The binder covers a patch of β-sheet on the gammaproteobacterial exonuclease V subunit beta, along with nearby loops and part of a helix. The surface mixes aromatic and aliphatic side chains with charged ones.

Target sequence: MPLIRQFDPLSAGCPPLEFMQVRGMLKGFIDLVFRHEGRYYLLDYKSNWLGEDSSAYTQQAMAAAMQAHRYDLQYQLYTLALHRYLRHRIADYDYERHFGGVIYLFLRGVDKEHPQQGIYATRPNAGLIDLMDEMFASMTLEEA

Starting minibinder, 69 residues: GISMEKVMMIALKIKSVGEEYGVPSAILEVDDDTGRANVIIFADNLSQETLEELDKIFQQIAKEVLSEN

Here is the predicted structure of the unmutated complex.
């Protein structure tokens, strides 16, 4: 996990994650994906309460909630799963061309009049995903 | 073409219906030119009849959202 911290600023602010059940997450289903203008996005929604109205759902407040709940590991693993799926589905697949990023909707804070509230977007570095792909492929081979 | 906001709204509504049918995850592809929705469902325990019902519901959701002003 120290290498993930180097590639993802959100992960750098998190407590160490040494006990995650990685095998189960790699077998997990992709929650929600959409394609828009040739790019695929991971879309997830959260019911976290950050305050009484949408104005509490600032980028800083959402980033803190992301760190506290370790959603960084979640979206990194979901990105890897989607990366593998798209590589099999799309013949000329390219991460930079076909992956648009991860969008978290904090449903209690989403407000069309204030698009920076309630919507947290990020995009894992391609190098991180490539490294995770190699690392978890080795682990999978050892378990067979 | 079709705005990202509309595509996300379709995706959220599809997810909500899918949860009612026990569908844990889905991939939504909306054709930018036609507005047709293609939904890929990762569920092993649904009958073909149920899958056809879901497809009809999902297409109606897409049509409704895309027709909004």
């Amino acid at each position: 996990m120290p290498l993930i911290r180097q590639f993802d600023p959100l992960s750098a602010g998190c407590p160490p994650l040494e006990f995650m059940q990685v095998r189960g997450m790699l077998k997990g289903f992709i929650d929600l994906v959409f394609r828009h203008e040739g790019r695929y996005y991971l879309l997830d929604y959260k019911s976290n309460w950050l305050g009484e109205d949408s104005s509490a759902y600032t980028q800083q407040a959402m980033a803190a909630a992301m760190q506290a709940h370790r959603y960084d590991l979640q979206y990194q693993l979901y990105t890897l799963a989607l990366h593998r799926y798209l590589r099999h589905r799309i013949a000329d697949y390219d991460y930079e061309r076909h992956f648009g990023g991860v969008i978290y909707l904090f449903l209690r804070g989403v407000d069309k009049e204030h698009p920076q509230q309630g919507i947290y977007a990020t995009r894992p570095n391609a190098g991180l995903i490539d490294l995770m792909d190699e690392m978890f492929a080795s682990m999978t081979l050892e378990e067979a | 073409g079709i705005s990202m906001e509309k595509v996300m709204m379709i995706a959220l509504k599809i997810k909500s219906v899918g949860e009612e049918y026990g569908v844990p995850s889905a991939i939504l592809e909306v054709d930018d030119d036609t507005g047709r929705a293609n939904v890929i469902i990762f569920a092993d325990n649904l009958s073909q009849e149920t899958l056809e019902e879901l497809d009809k519901i999902f297409q109606q959701i897409a049509k409704e959202v895309l027709s909004e002003n």

The binder's first strand pairs with the target backbone at D31, V33 and R35, and its first helix lies across the sheet. All structures and binding outcomes here are computed, with no measured affinities behind them. Each step makes one swap in the baseline, the best design so far, and is judged against it.

What follows from swapping L to E at position 12, in the binder's first helix?

Prediction: The modelled interaction gets much weaker. L12 rests against the target's L43, Y45 and L105, whereas the glutamate variant cannot be placed reliably. Burying a charge among these largely nonpolar side chains is the probable cost. L12 stays.

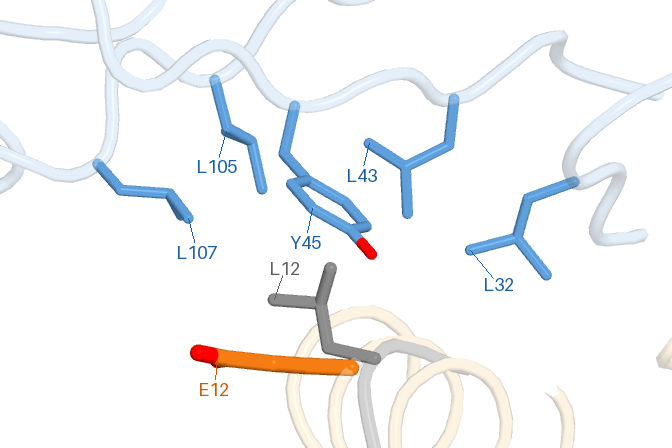
L to E at position 12, overlaid on the baseline pose, with the old side chain gray, the new one orange, and target L32, L43, Y45, L105 and L107 blue. Each close-up shows one of several predicted models, with close polar atoms joined by dashes; the text goes by what most predictions agree on, which may be fewer bonds.

How does I to E at position 40, in the second strand, affect binding?

Prediction: It is predicted to strengthen binding. Isoleucine only grazes the target's Y85 and R89, while glutamate hydrogen-bonds to Y85 and forms a salt bridge with R89. This polar match appears to outweigh losses elsewhere, including the hydrogen bond from binder E29 to target Y40. E40 joins the baseline.

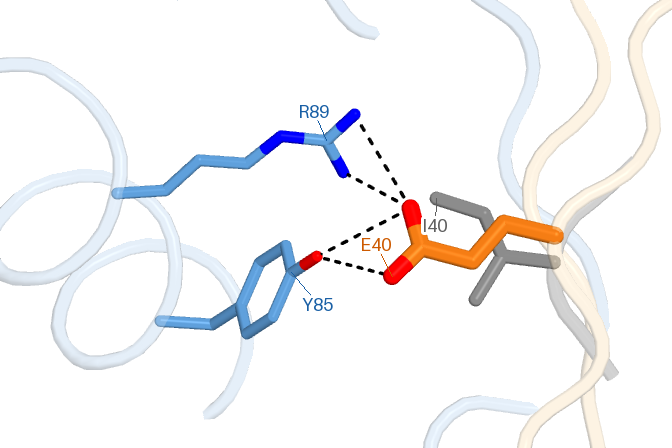
I to E at position 40, beside target Y85 and R89.

Does K to R at position 13, in the first helix, make a difference?

Prediction: Modelled binding is about the same. Neither side chain keeps a lasting contact with the target, and the positive charge is conserved. The baseline retains K13.

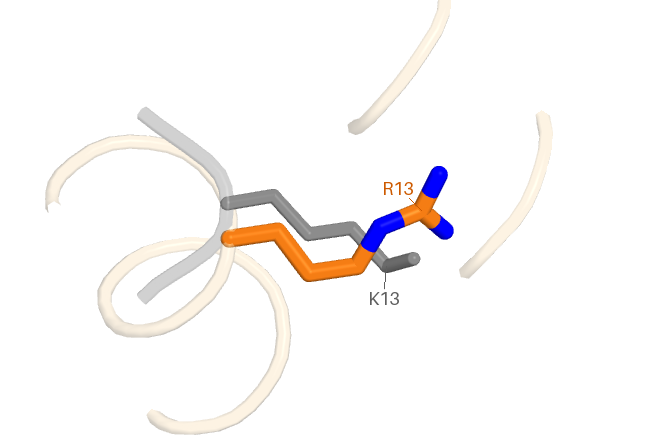
K to R at position 13, with no target residue near enough to draw.

What does A to Q at position 11, in the same helix, do?

Prediction: The variant is far less likely to bind, by the model. Alanine's methyl group sits against target L32, and with glutamine no dependable bound arrangement emerges. The space is probably too tight for a long polar side chain, so A11 remains.

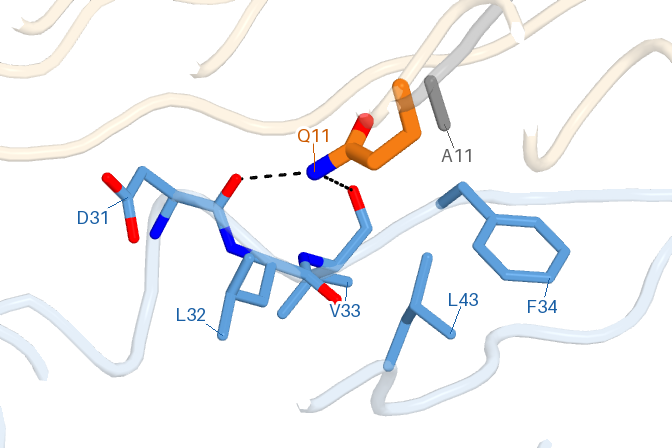
A to Q at position 11, with target D31, L32, V33, F34 and L43.

How does the binder fare with I to V at position 27, in its first strand?

Prediction: It is a poorer predicted binder. Isoleucine touches target V33, Y40 and Y85, but valine, a carbon shorter, loses Y40. Binder E29 also trades its salt bridge with target R35 for a hydrogen bond to Y40. Reduced packing may explain the decline, despite new backbone hydrogen bonds to target H36. I27 is kept.

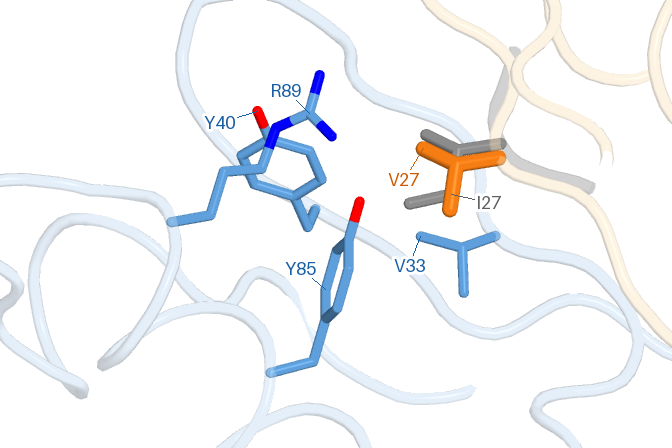
I to V at position 27, among target V33, Y40, Y85 and R89.

What comes of S to M at position 16, in the first helix?

Prediction: The modelled interaction gets much stronger. Serine has no persistent partner, whereas methionine reaches target Y45, and its flexible nonpolar chain plausibly suits that ring. Neighbouring contacts shift too: binder L12 gains target L107 and binder K15 gains target D44, while binder M8 and L12 lose target L43. M16 is carried forward with E40.

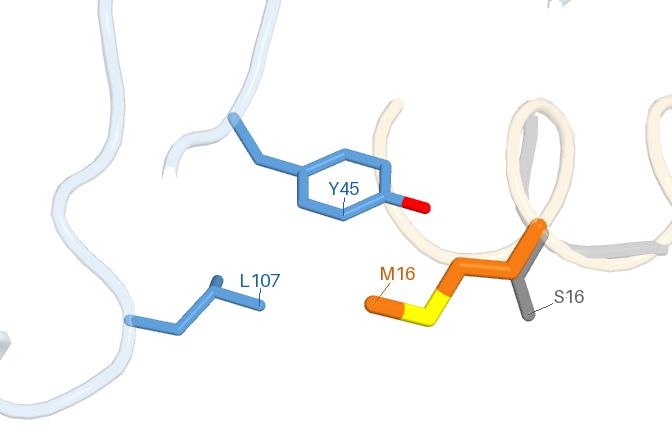
S to M at position 16, near target Y45 and L107, with the old binder overlaid on the new pose.

What is the effect of Q to E at position 48, in the second helix?

Prediction: Predicted binding is essentially unchanged. Neither residue engages the target consistently, so the added charge presumably has little to act on. Q48 stays.

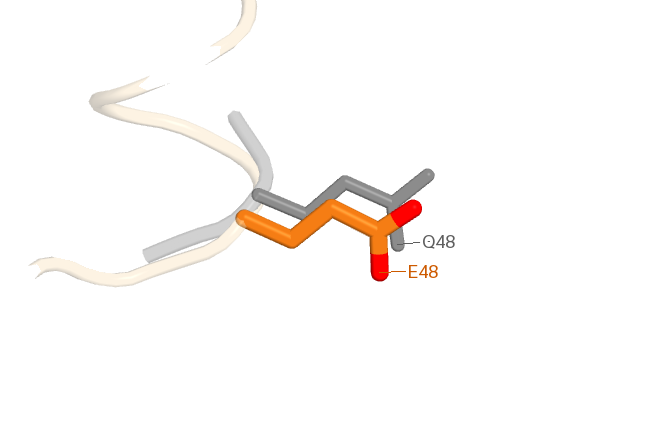
Q to E at position 48, with no target residue close enough to show.

What happens with I to P at position 27?

Prediction: The swap is predicted to weaken binding sharply. Isoleucine nestles against target V33 and Y85, but the proline variant has no trustworthy placement. Proline lacks an amide hydrogen and constrains the backbone, so it may distort the strand through which binder A26 and L28 pair with the target. The baseline is unchanged.

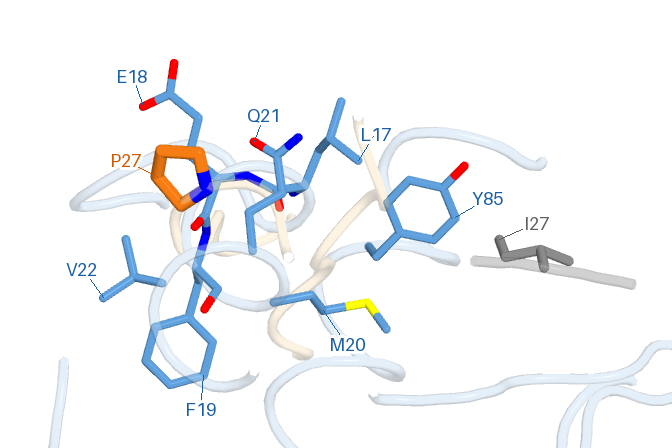
I to P at position 27, overlaid on the baseline pose, with target L17 through V22 and Y85.

How does K to Y at position 15, in the first helix, compare?

Prediction: This is a much poorer predicted binder. In the baseline, K15 forms a salt bridge with target D44, hydrogen-bonds to the backbone of target I30, and lies along L32 and Y45. Tyrosine touches target D31 and Y45 but makes neither polar link, and binder M16 loses Y45. A bulky neutral ring seems unable to replace the slender, charged lysine, which stays.

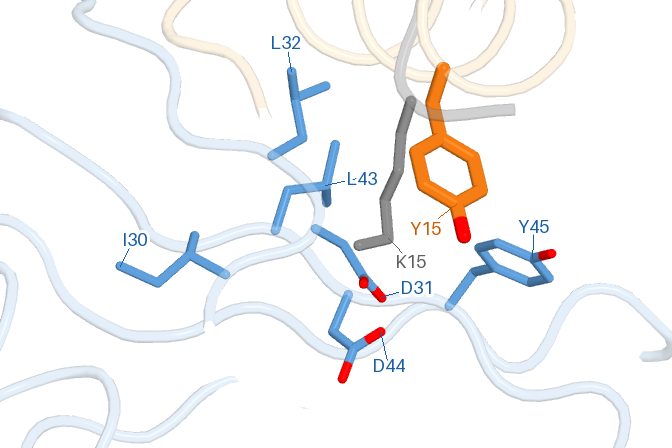
K to Y at position 15, with target I30, D31, L32, L43, D44 and Y45.

What results from E to K at position 29, in the first strand?

Prediction: The variant is about as likely to bind, by the model. Glutamate's salt bridge with target R35 gives way to like charges close together, though lysine still leans on R35 and adds target Y40. The contacts do not fully explain this tolerance. E29 is retained.

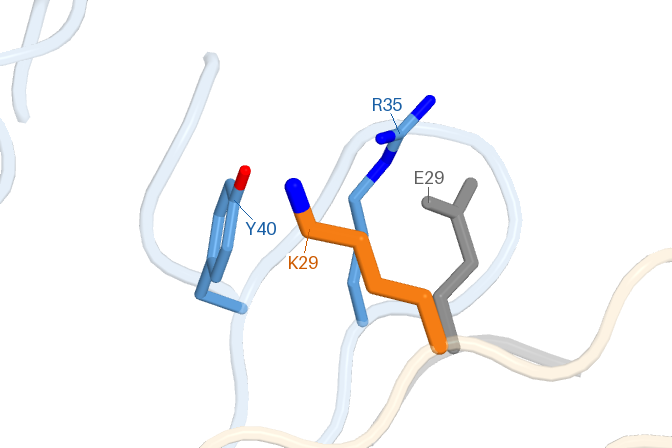
E to K at position 29, beside target R35 and Y40.

Where does M to V at position 4, early in the first helix, leave the design?

Prediction: The modelled interaction gets weaker. Methionine spans target F34, H36 and Y41, while valine reaches only F34 and H36. Length appears useful in this aromatic cluster, and M4 stays.

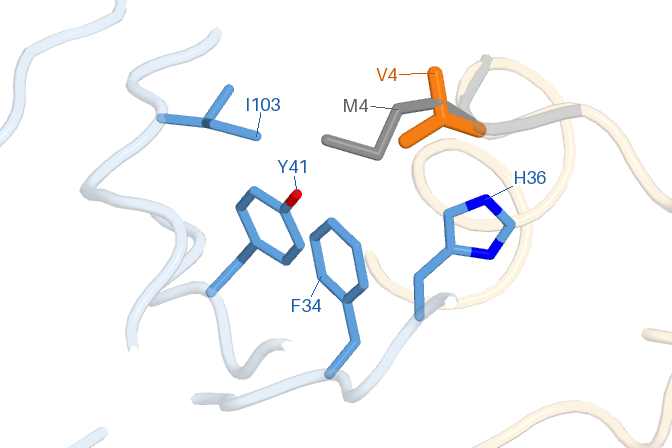
M to V at position 4, with target F34, H36, Y41 and I103.

What about K to V at position 15?

Prediction: Binding is predicted to weaken. Valine touches target D31, L32 and Y45 but cannot reproduce lysine's bonds to D44 and the I30 backbone. Binder M16 again loses target Y45. Since both a small and a large neutral replacement fall short, lysine's charged tip probably matters. K15 remains.

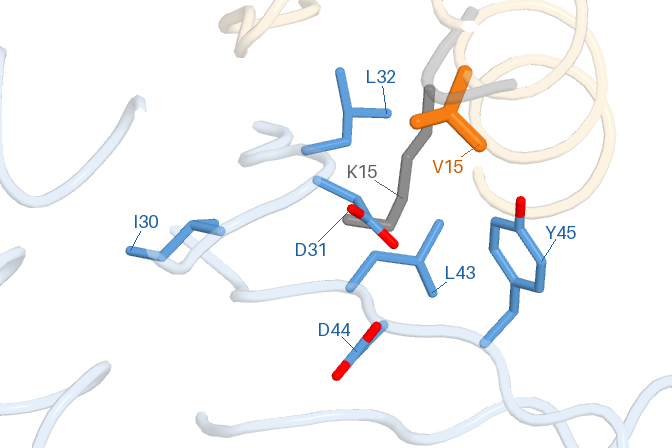
K to V at position 15, with target I30, D31, L32, L43, D44 and Y45.

How does the interface respond to E to V at position 19, late in the first helix?

Prediction: By the model, binding becomes far less likely. Glutamate lies against target F29, I30 and Y45 and hydrogen-bonds to Y45. Valine holds none of these contacts, and binder L12 loses target L105 and L107. Both reach and polarity could account for the drop. E19 is kept.

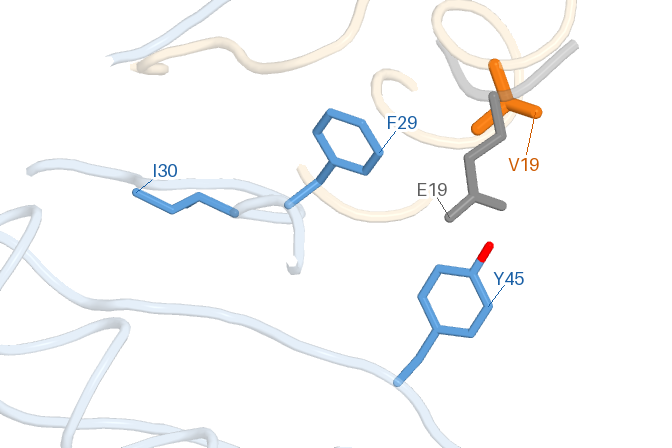
E to V at position 19, near target F29, I30 and Y45.

What does L to I at position 12 change?

Prediction: The result is a poorer predicted binder. Leucine contacts target Y45, L105 and L107, whereas isoleucine keeps only L105. The salt bridge from binder K15 to target D44 also disappears. The two isomers are similarly hydrophobic, which suggests that shape matters here as well. L12 stays.

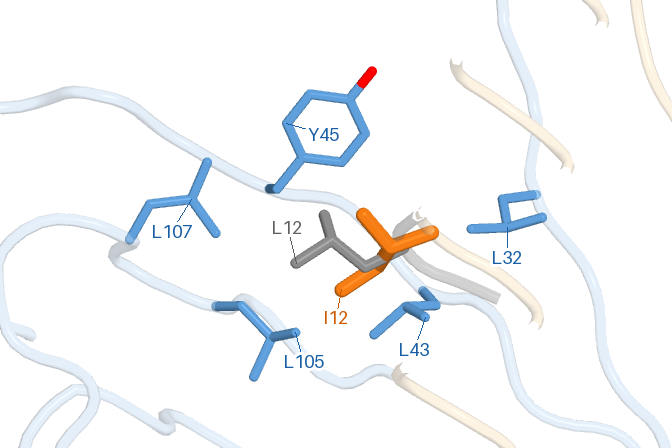
L to I at position 12, among target L32, L43, Y45, L105 and L107.

And E to L at position 19?

Prediction: The modelled interaction becomes much weaker. Leucine merely brushes target Y45, without glutamate's hydrogen bond or its contacts with target F29 and I30. Being longer than valine does not rescue it, which points to the carboxylate as the missing feature. The baseline keeps E19.

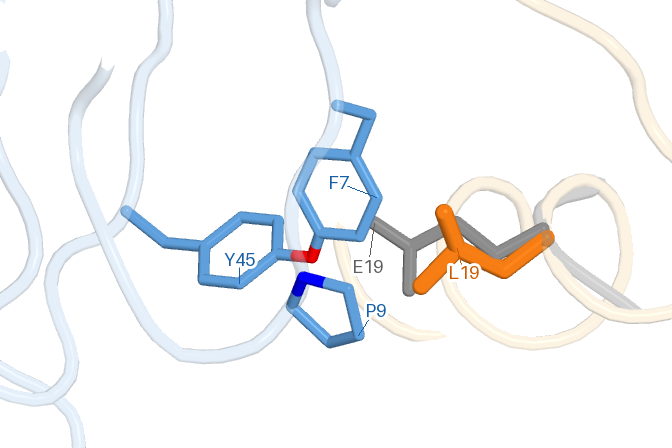
E to L at position 19, with target F7, P9 and Y45 and the old binder overlaid on the new pose.

What follows from E to Y at position 5, in the first helix?

Prediction: The variant is more likely to bind, by the model. Glutamate scarcely meets target K112, while tyrosine settles against K112 and I119. Binder M8 gains target L43 and I119, and binder A11 gains L43. The ring probably extends the helix's nonpolar footprint, and Y5 enters the baseline.

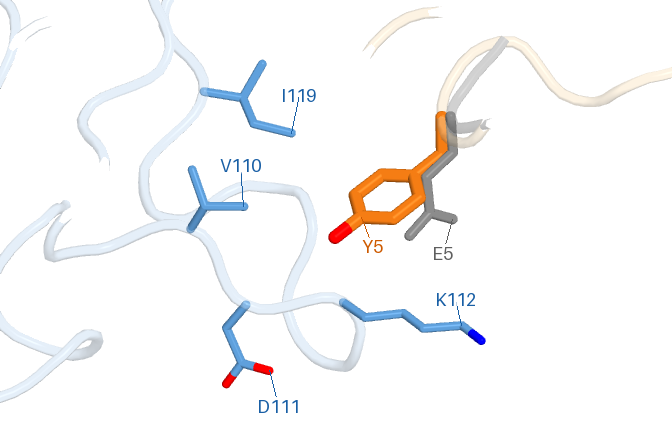
E to Y at position 5, beside target V110, D111, K112 and I119.

How does P to V at position 24, in the loop before the first strand, turn out?

Prediction: It is predicted to weaken binding. P24 makes a backbone hydrogen bond with target D31, while valine only skims target F29, I30 and D31. Binder K15 also loses its hydrogen bond to target I30, and binder M8 and M16 lose target I119 and L107, respectively. Proline's rigidity may position the loop for strand pairing. P24 stays.

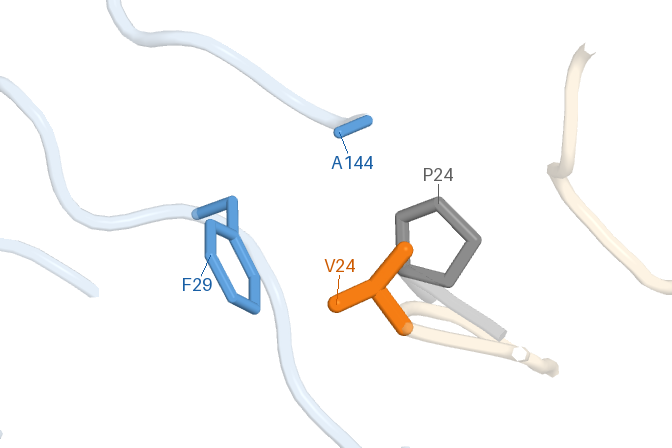
P to V at position 24, with target F29 and A144.

The best design of the series carries Y5, M16 and E40. It is a far better predicted binder than the start, with a confidently modelled interface.

Final sequence: GISMYKVMMIALKIKMVGEEYGVPSAILEVDDDTGRANVEIFADNLSQETLEELDKIFQQIAKEVLSEN

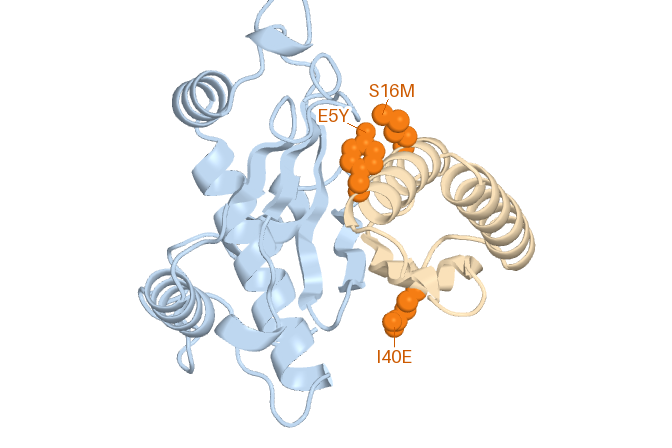
The final complex, with the target pale blue, the binder pale orange, and side chains that differ from the start as orange spheres.

Against this target, the predictions favor a helix with a closely fitted nonpolar face. That means a long M4 against the target's F34, H36 and Y41, with binder V7, M8 and a small A11 gathered around target F34. Binder L12 and M16 cover target Y45 and L107, and an aromatic Y5 reaches target K112 and I119.

They also favor specific polar partners: binder K15 for target D44 and the I30 backbone, binder E19 for target Y45, and binder E40 for target R89. Binder P24, A26 and L28 pair with the target's backbone, while I27 fills the space by target V33 and Y85. Binder positions 13, 29 and 48 tolerate the swaps tried.

The predictions argue against a negative charge or altered branching at binder position 12, a larger polar residue at 11, shorter side chains at 4 or 27, and neutral hydrophobic replacements at 15 or 19. Proline is favored in the loop at 24 and disfavored within the strand at 27.